Interviewer: One target methionine lies where both helices of this minibinder meet the surface. The target is a DUF2441 domain-containing protein from Enterobacterales, with this sequence: MITLYTVDRIGFYSQNKNPGLINRRLNQPELDGYIDSLFPDGISPHGIRYFWSSQCDAMLSSLELHLEMHRRALNPEKPSRMTSIFCCQTLEEALIFRQHHGEPGHPIYEVVCDESKIHIGDMETLKHGGSVLILSHHISLYWSGEDLREFDPNHQPFYEVLVPLPVTIGRQVA

The 63-residue binder starts as: MTKEERKIALVLAMSEAFKRLQRVQEKKDDGNGKDDEKYEKEIGRIKQEQLKLFKKVDKVNAE

Computed backbone of the complex, before any changes:
Amino acid sequence: MITLYTVDRIGFYSQNKNPGLINRRLNQPELDGYIDSLFPDGISPHGIRYFWSSQCDAMLSSLELHLEMHRRALNPEKPSRMTSIFCCQTLEEALIFRQHHGEPGHPIYEVVCDESKIHIGDMETLKHGGSVLILSHHISLYWSGEDLREFDPNHQPFYEVLVPLPVTIGRQVA
Amino acid sequence: MTKEERKIALVLAMSEAFKRLQRVQEKKDDGNGKDDEKYEKEIGRIKQEQLKLFKKVDKVNAE
Repeated sequence: MITLYTVDRIGFYSQNKNPGLINRRLNQPELDGYIDSLFPDGISPHGIRYFWSSQCDAMLSSLELHLEMHRRALNPEKPSRMTSIFCCQTLEEALIFRQHHGEPGHPIYEVVCDESKIHIGDMETLKHGGSVLILSHHISLYWSGEDLREFDPNHQPFYEVLVPLPVTIGRQVA
Repeated sequence: MTKEERKIALVLAMSEAFKRLQRVQEKKDDGNGKDDEKYEKEIGRIKQEQLKLFKKVDKVNAE
């Protein structure tokens, strides 16, 4: 068991300390069946936003689809971003994440989880520059838990942790 | 081709589709609203291609 830190940017965890996977219907039987075949136990809020919602940025939803396809094809033992919440390994990293991607008022909570069920990946590998081959290689590094420091000494990794739902949210620490 | 080789080929095809989508999105952004309907149609076509590639991986995994 390890302690991780999550930034609650949408205000869910003050009222729900036991978030789980979400099962939602579109009332379109063929799409509902397809979603059930892909994620039989449901999806995370991240998955709703980037995989299911028609309101998501086309580049971001495309990147998320590519990541999930790559996982299913080559790293099926890793937890899906579509069924996980995102954490940082340390409070210092969560504070940095909040500064760059959140707001000062967004709370940070502890999450205690089984370290055998998580994935730690460098989110900085998910840049979409370069060639087709470079993009595919960077996504492969994400799923292998590697980064670009071997190839670029100026690369500054920022590791995120995928924690599969359901989880228990602990105390607020910032 | 082996099962793994087919999966790698599909992943590379997805990466190519992503790069084409990126180029269309950049043109749309540079147009500042001009021809948005044309670019949204092309974005939609590329996203449908990506979904087809995703479904093919599922089929290969099920073999």

How do they fit together?

Designer: Nothing here comes from an assay; all structures and effects on binding are computed predictions. That methionine is target Met69, touched by binder Met14 on the first helix and Leu53, Phe54 and Val57 on the second. Further along, binder Phe18 sits among target Met59, Ser62, Leu63, His128 and Leu135.

Interviewer: Would a binder mutant with K7M and L10V outcompete the starting design?

Designer: No, it is predicted to lose heavily. On the first helix, Lys7 rests against target Ala73 and hydrogen-bonds to its backbone, while Leu10 grazes target Met69. The mutant cannot be placed reliably on the target. Methionine's side chain cannot donate that hydrogen bond, which may matter, but either substitution could be responsible. Neither is kept.

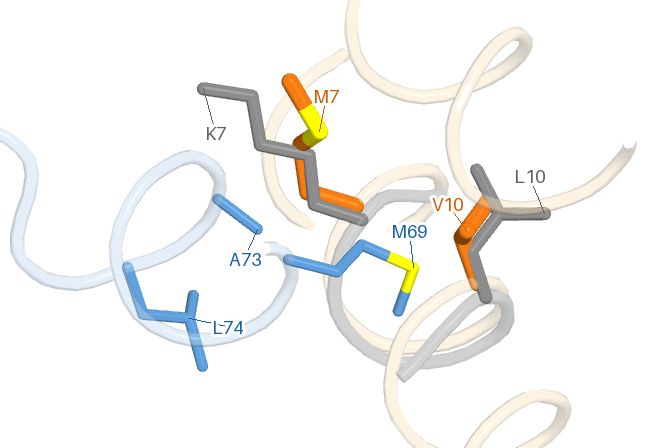
K7M and L10V near target Met69, Ala73 and Leu74, with old side chains gray, new ones orange and target residues blue. In every panel, a dashed line is a polar contact in that particular model; the text follows the consensus of the predictions, so the two can differ.

Interviewer: Is binding better after F18Y, or not?

Designer: Not better; it is predicted to be about unchanged. Tyrosine keeps the neighbours of this first-helix phenylalanine and adds a hydrogen bond to target His128. The cost of taking its hydroxyl out of water may cancel the gain. The binder keeps Phe18.

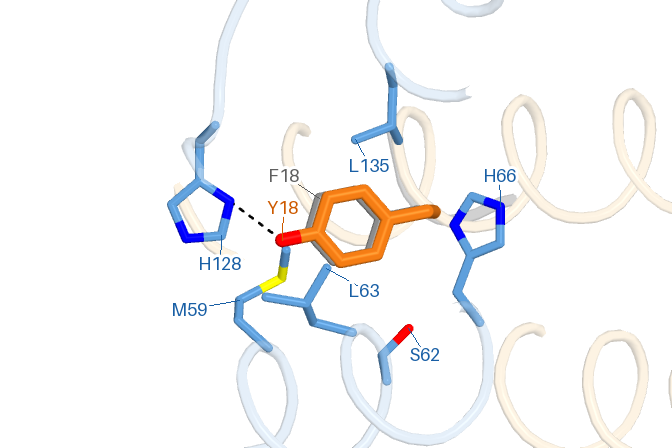
F18Y among target Met59, Ser62, Leu63, His128 and Leu135.

Interviewer: Consider V11L with D58S. Does that raise, lower or preserve binding?

Designer: It raises predicted binding greatly. On the first helix, Val11 lies against target His70, whereas the longer leucine also reaches Met69, Ala73 and Leu74. On the second, Ser58 gives up aspartate's salt bridge to target Arg72 and finds no lasting partner. Fuller hydrophobic packing plausibly outweighs that loss, though the substitutions are not separated. Both enter the best design so far.

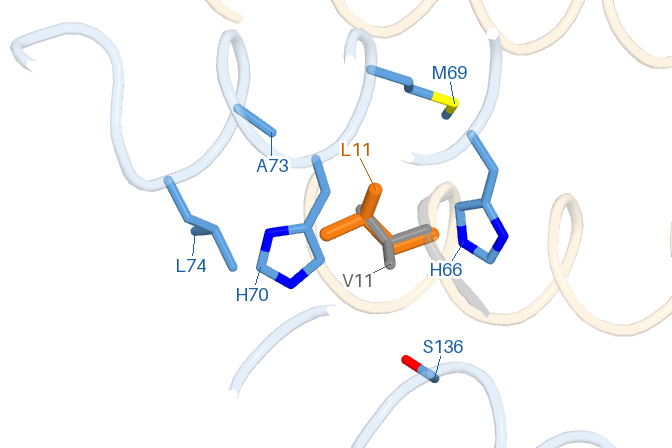
V11L beside target Met69, His70, Ala73 and Leu74.

Interviewer: How would you characterise the impact of K47M on the bound state?

Designer: The modelled bound state is essentially unaltered. Lys47, on the second helix, only brushes target Ser61, and methionine brushes both Ala58 and Ser61. Such glancing contact probably buries little surface. The binder retains lysine.

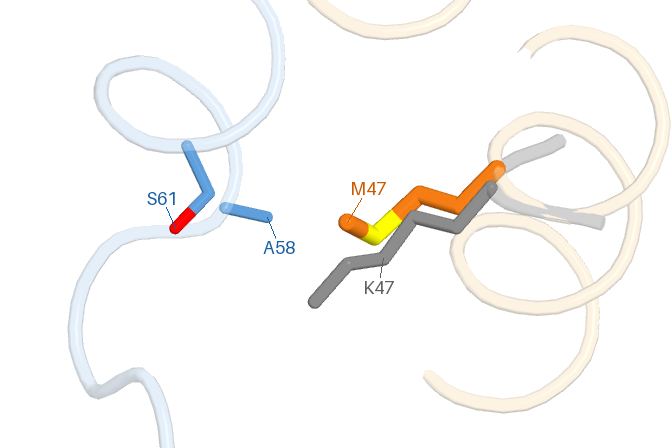
K47M near target Ala58 and Ser61.

Interviewer: Would the mutant with K47Y and Q50S outcompete the best design so far?

Designer: No, it is expected to lose by a wide margin. Binder Gln50, a turn along from Lys47, hydrogen-bonds to target Ser62. Serine may be too short to do that, or tyrosine may crowd the edge of the interface. With no trustworthy bound arrangement for the mutant, both ideas remain guesses. The pair is dropped.

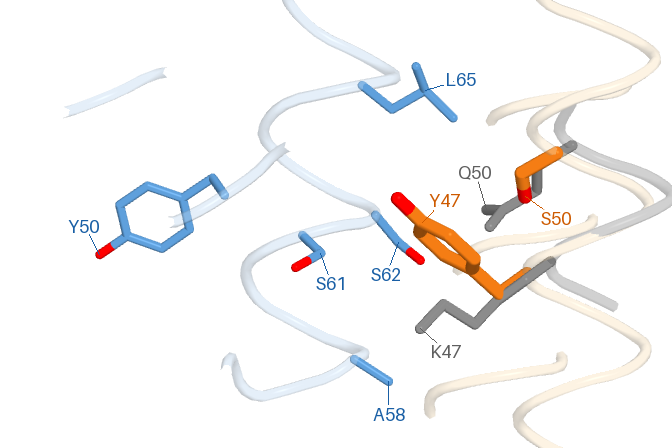
K47Y and Q50S near target Ala58, Ser61, Ser62 and Leu65.

Interviewer: Is binding better after K55Q with N61L, or not?

Designer: It's predicted to be worse. Both sit on the second helix. Position 55 leans on target Tyr34 either way, but Leu61 trades asparagine's hydrogen bond to the target Arg72 backbone for packing against Arg72 and Ala73. Binder Val57 also loses touch with target Ala73. That hydrogen bond may help secure the helix end, although its role is not isolated. Neither substitution stays.

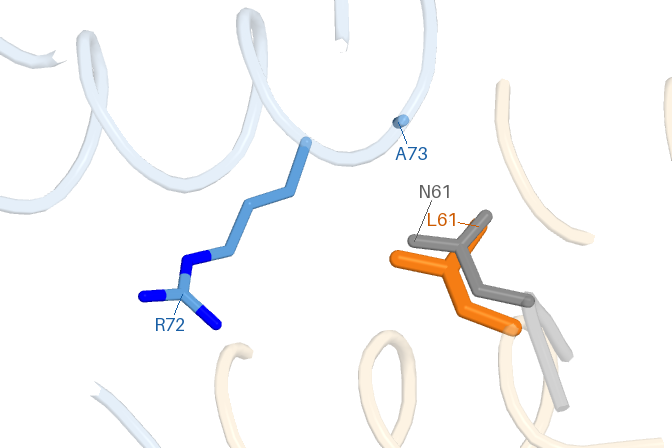
N61L beside target Arg72 and Ala73.

Interviewer: Consider L53I. Does it raise, lower or preserve binding?

Designer: It lowers predicted binding sharply. Both residues pack against target Met69 from the second helix, so the contacts don't explain it. Isoleucine branches closer to the backbone and generally suits helices less well, which might contribute. The binder keeps Leu53.

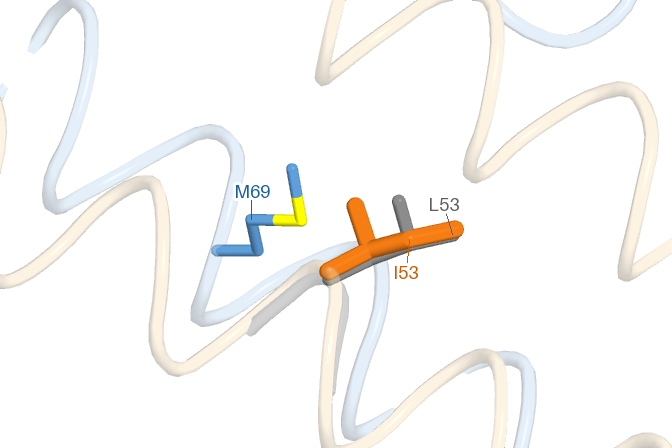
L53I beside target Met69.

Interviewer: What is the impact of E16A with K47M on the bound state?

Designer: The modelled bound state is stabilised. Ala16, on the first helix, touches target Val132 as glutamate does, and binder Met47 again skims target Ala58 and Ser61. Since K47M alone makes little difference, E16A probably supplies the gain, by itself or in combination. Alanine favours a helix and removes a charge beside a nonpolar side chain. Both are carried forward.

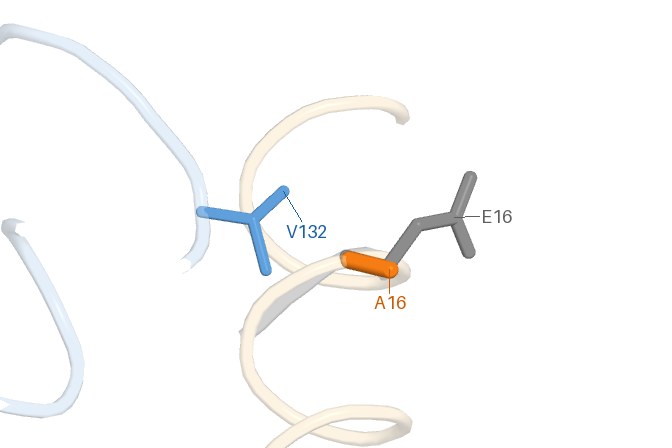
E16A beside target Val132.

Interviewer: Would the S58L mutant outcompete that design?

Designer: Yes, it is predicted to. Ser58 has no persistent contact from the second helix, while leucine lightly touches target Leu38 and Arg72. Elsewhere, binder Gln22 gains a hydrogen bond to the target His128 side chain. The local contact is so light that leucine's stronger helix preference may matter too. This becomes the best design so far.

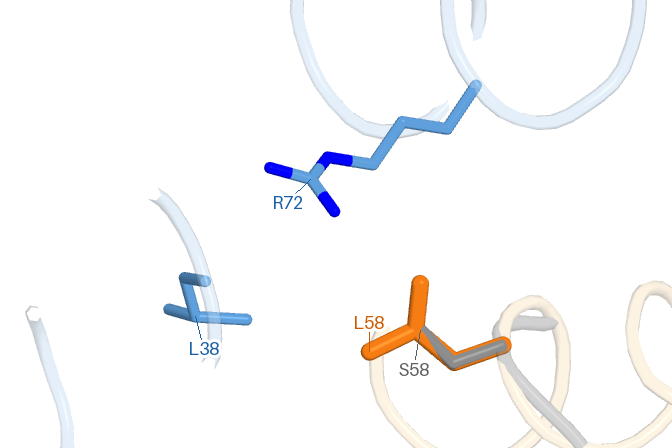
S58L near target Leu38 and Arg72.

Interviewer: Is binding better after L11S with L53F, or not?

Designer: No, it's far worse in the prediction. Binder Ser11 hydrogen-bonds to target His66 and Ser136 but abandons leucine's packing against Met69, His70, Ala73 and Leu74. Binder Phe53 only grazes target Met69, as leucine now does. Binder Lys7 and Ile8 gain contact with target Leu74. I suspect the new bonds cannot replace the lost hydrophobic cover, though L53F may also hurt. Both are discarded.

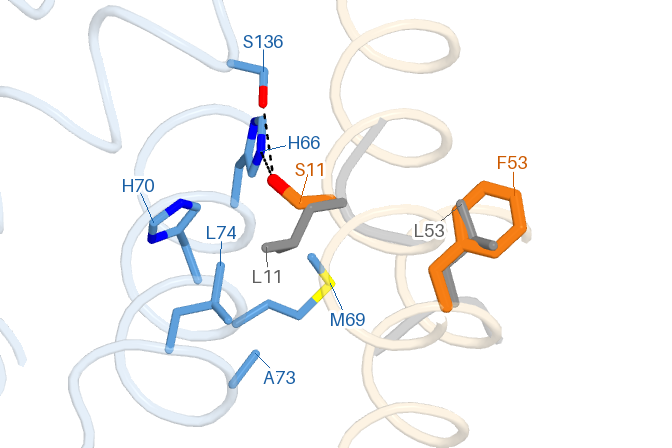
L11S and L53F with target His66, Met69, His70, Ala73, Leu74 and Ser136.

Interviewer: Consider G31A with D36F. Is binding raised, lowered or preserved?

Designer: Preserved, according to the prediction. Position 31 on the first helix and position 36 on the second make no sustained target contact before or after, which probably explains it. Binder Met47 settles against target Ala58 without evident benefit. Neither substitution is adopted.

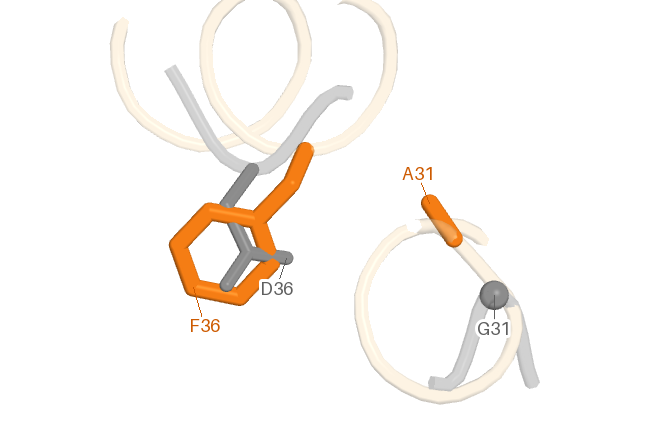
G31A and D36F, with no target residue near enough to draw.

Interviewer: How would you characterise the impact of L11F on the bound state?

Designer: The modelled bound state is strongly destabilised. Phenylalanine meets the same target residues as leucine, Met69, His70, Ala73 and Leu74, so its partners alone offer no explanation. A larger, rigid ring may fit this patch poorly. The binder keeps Leu11.

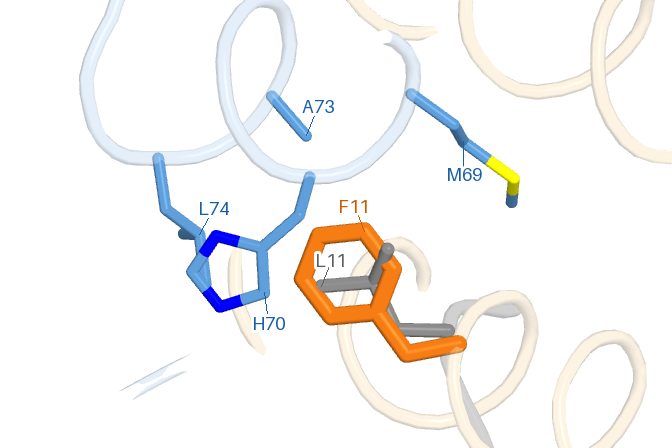
L11F among target Met69, His70, Ala73 and Leu74.

Interviewer: Would the mutant with S15M and A16F outcompete the best design so far?

Designer: No, it is predicted to fall far behind. On the first helix, Ser15 touches target Val132 and hydrogen-bonds to its backbone. Methionine loses that bond while contacting target His66, Val132 and Leu135; phenylalanine, like alanine, touches Val132. Binder Leu11 loses target Ala73, and binder Lys19 loses both its contact with target Ser131 and its hydrogen bond to the His128 backbone. Added bulk may displace the helix. Neither is kept.

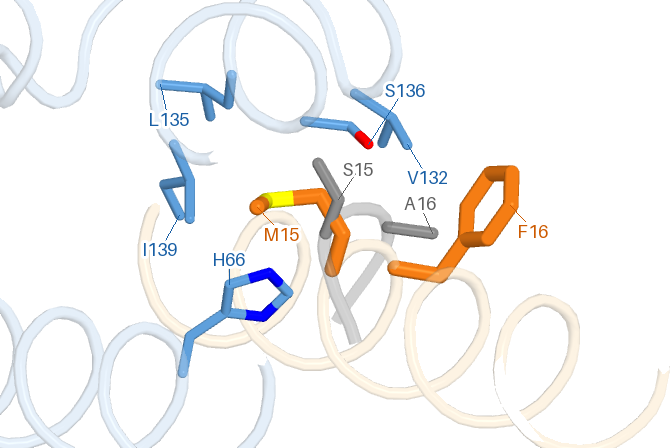
S15M and A16F near target His66, Val132 and Leu135.

Interviewer: Is binding better after L53I in the present design, or not?

Designer: It's predicted to be worse. Isoleucine packs against target Met69 where leucine now only brushes it, so closer contact is no guarantee of improvement. A cost to the binder's own helix or core would fit both appearances of this substitution. Leucine stays.

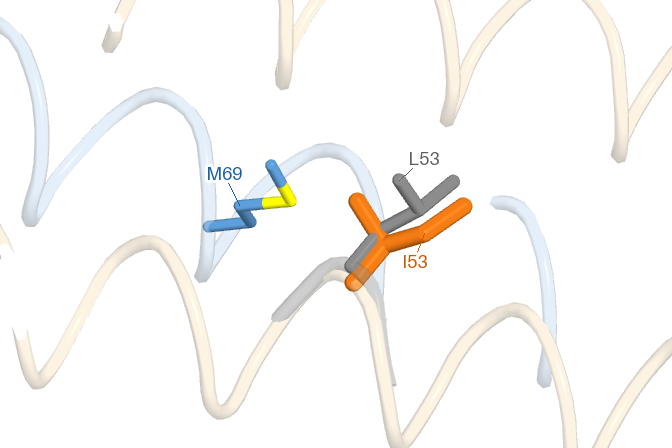
L53I next to target Met69.

Interviewer: Consider E4M with S15H. Does that raise, lower or preserve binding?

Designer: It lowers computed binding greatly. Near the start of the first helix, Met4 rests on target Leu74, which glutamate hardly reaches. Binder His15 hydrogen-bonds to target His66 and Ser136 and packs against them and Val132, but serine's bond to the Val132 backbone disappears. Binder Ala16 also loses target Val132. Crowding at position 15 is again plausible, though E4M cannot be excluded. Both are dropped.

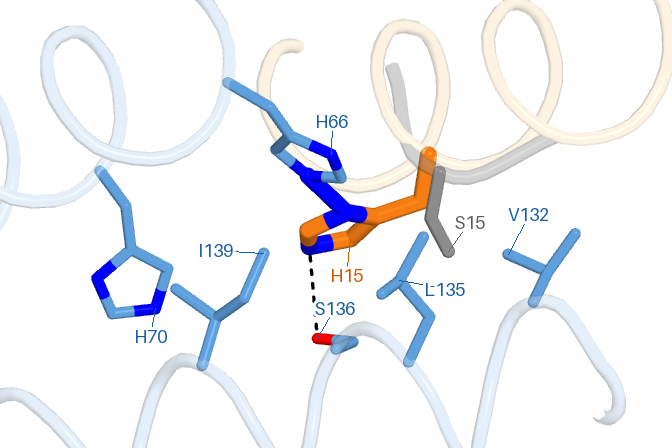
S15H among target His66, Val132, Leu135 and Ser136.

Interviewer: How do K7Y and L58Q together affect the bound state?

Designer: The predicted bound state is destabilised. Binder Tyr7 lies against target Ala73 and Leu74 but lacks lysine's hydrogen bond to the Ala73 backbone, and binder Leu11 loses contact with that alanine. Binder Gln58 skims target Leu38 and Arg72 much as leucine does. The missing bond or the more polar residue at 58 could be responsible. Neither goes forward.

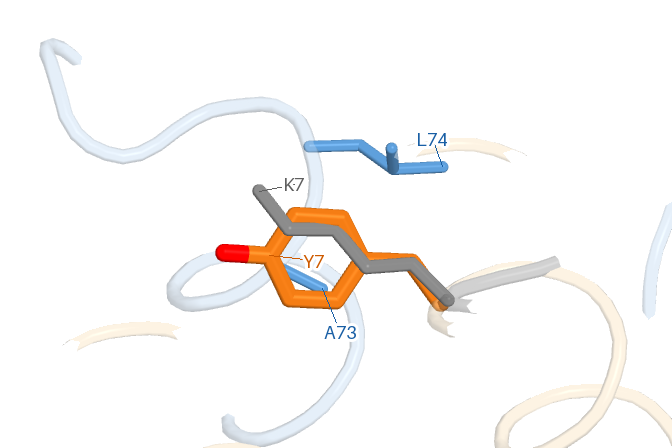
K7Y beside target Ala73 and Leu74.

Interviewer: Would the mutant with Q25V and F54T outcompete the best design so far?

Designer: No, it is expected to lose. On the first helix, Val25 preserves glutamine's contact with target Met59. On the second, Phe54 spans target Leu38, Leu65, Glu68, Met69 and Arg72, whereas threonine reaches only Met69. Binder Leu58 gains target Met69 and the binder Leu11 backbone hydrogen-bonds to target His66, but binder Leu11 and Val57 both lose target Ala73. Removing the ring's broad coverage seems the likelier cause, without being isolated. The pair is set aside.

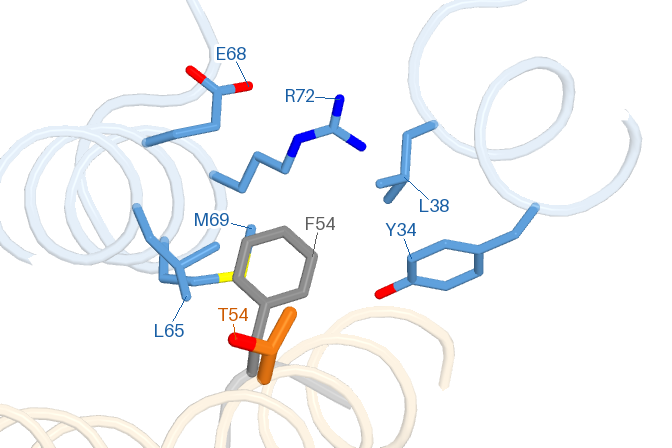
F54T among target Leu38, Leu65, Glu68, Met69 and Arg72.

Interviewer: Which design comes out best overall?

Designer: The one carrying V11L, E16A, K47M and D58L, the last by way of serine. It is predicted to bind far better than the start, with a confidently modelled interface. Its sequence is: MTKEERKIALLLAMSAAFKRLQRVQEKKDDGNGKDDEKYEKEIGRIMQEQLKLFKKVLKVNAE

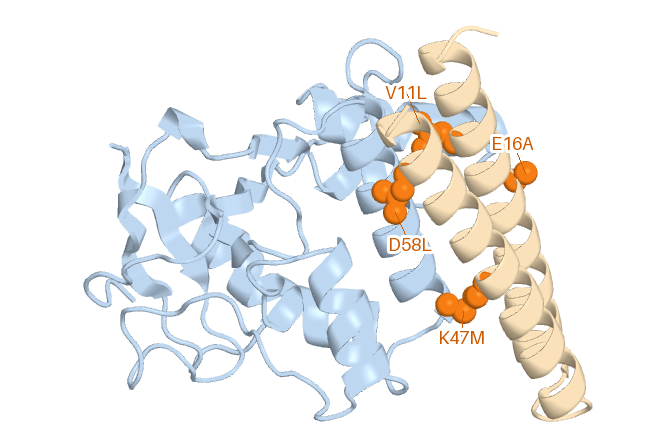
The whole final complex, with the target pale blue, the binder pale orange and side chains that differ from the start as orange spheres.

Interviewer: So what does this target want from a binder?

Designer: The predictions favour well-fitted hydrophobic side chains around target Met69: leucine at binder position 11, a broad ring at 54, and support from Met14 and Val57. Binder Phe18 covers the patch around target Leu63 and Leu135, where tyrosine does about as well. At the margins, they favour the helix-friendly binder residues Ala16, Leu53 and Leu58, and the starting salt bridge appears dispensable.

They also favour designs that keep hydrogen bonds to the target backbone from binder Lys7, Ser15, Lys19, Gln22 and Asn61, and to target Ser62 from binder Gln50, although none of these is examined alone. They argue against phenylalanine at 11 and isoleucine at 53 and, less certainly because the substitutions come in pairs, against serine at 11, bulk at 15 and a small residue at 54. Extra contacts alone do not ensure better predicted binding; side-chain size and shape appear to matter more.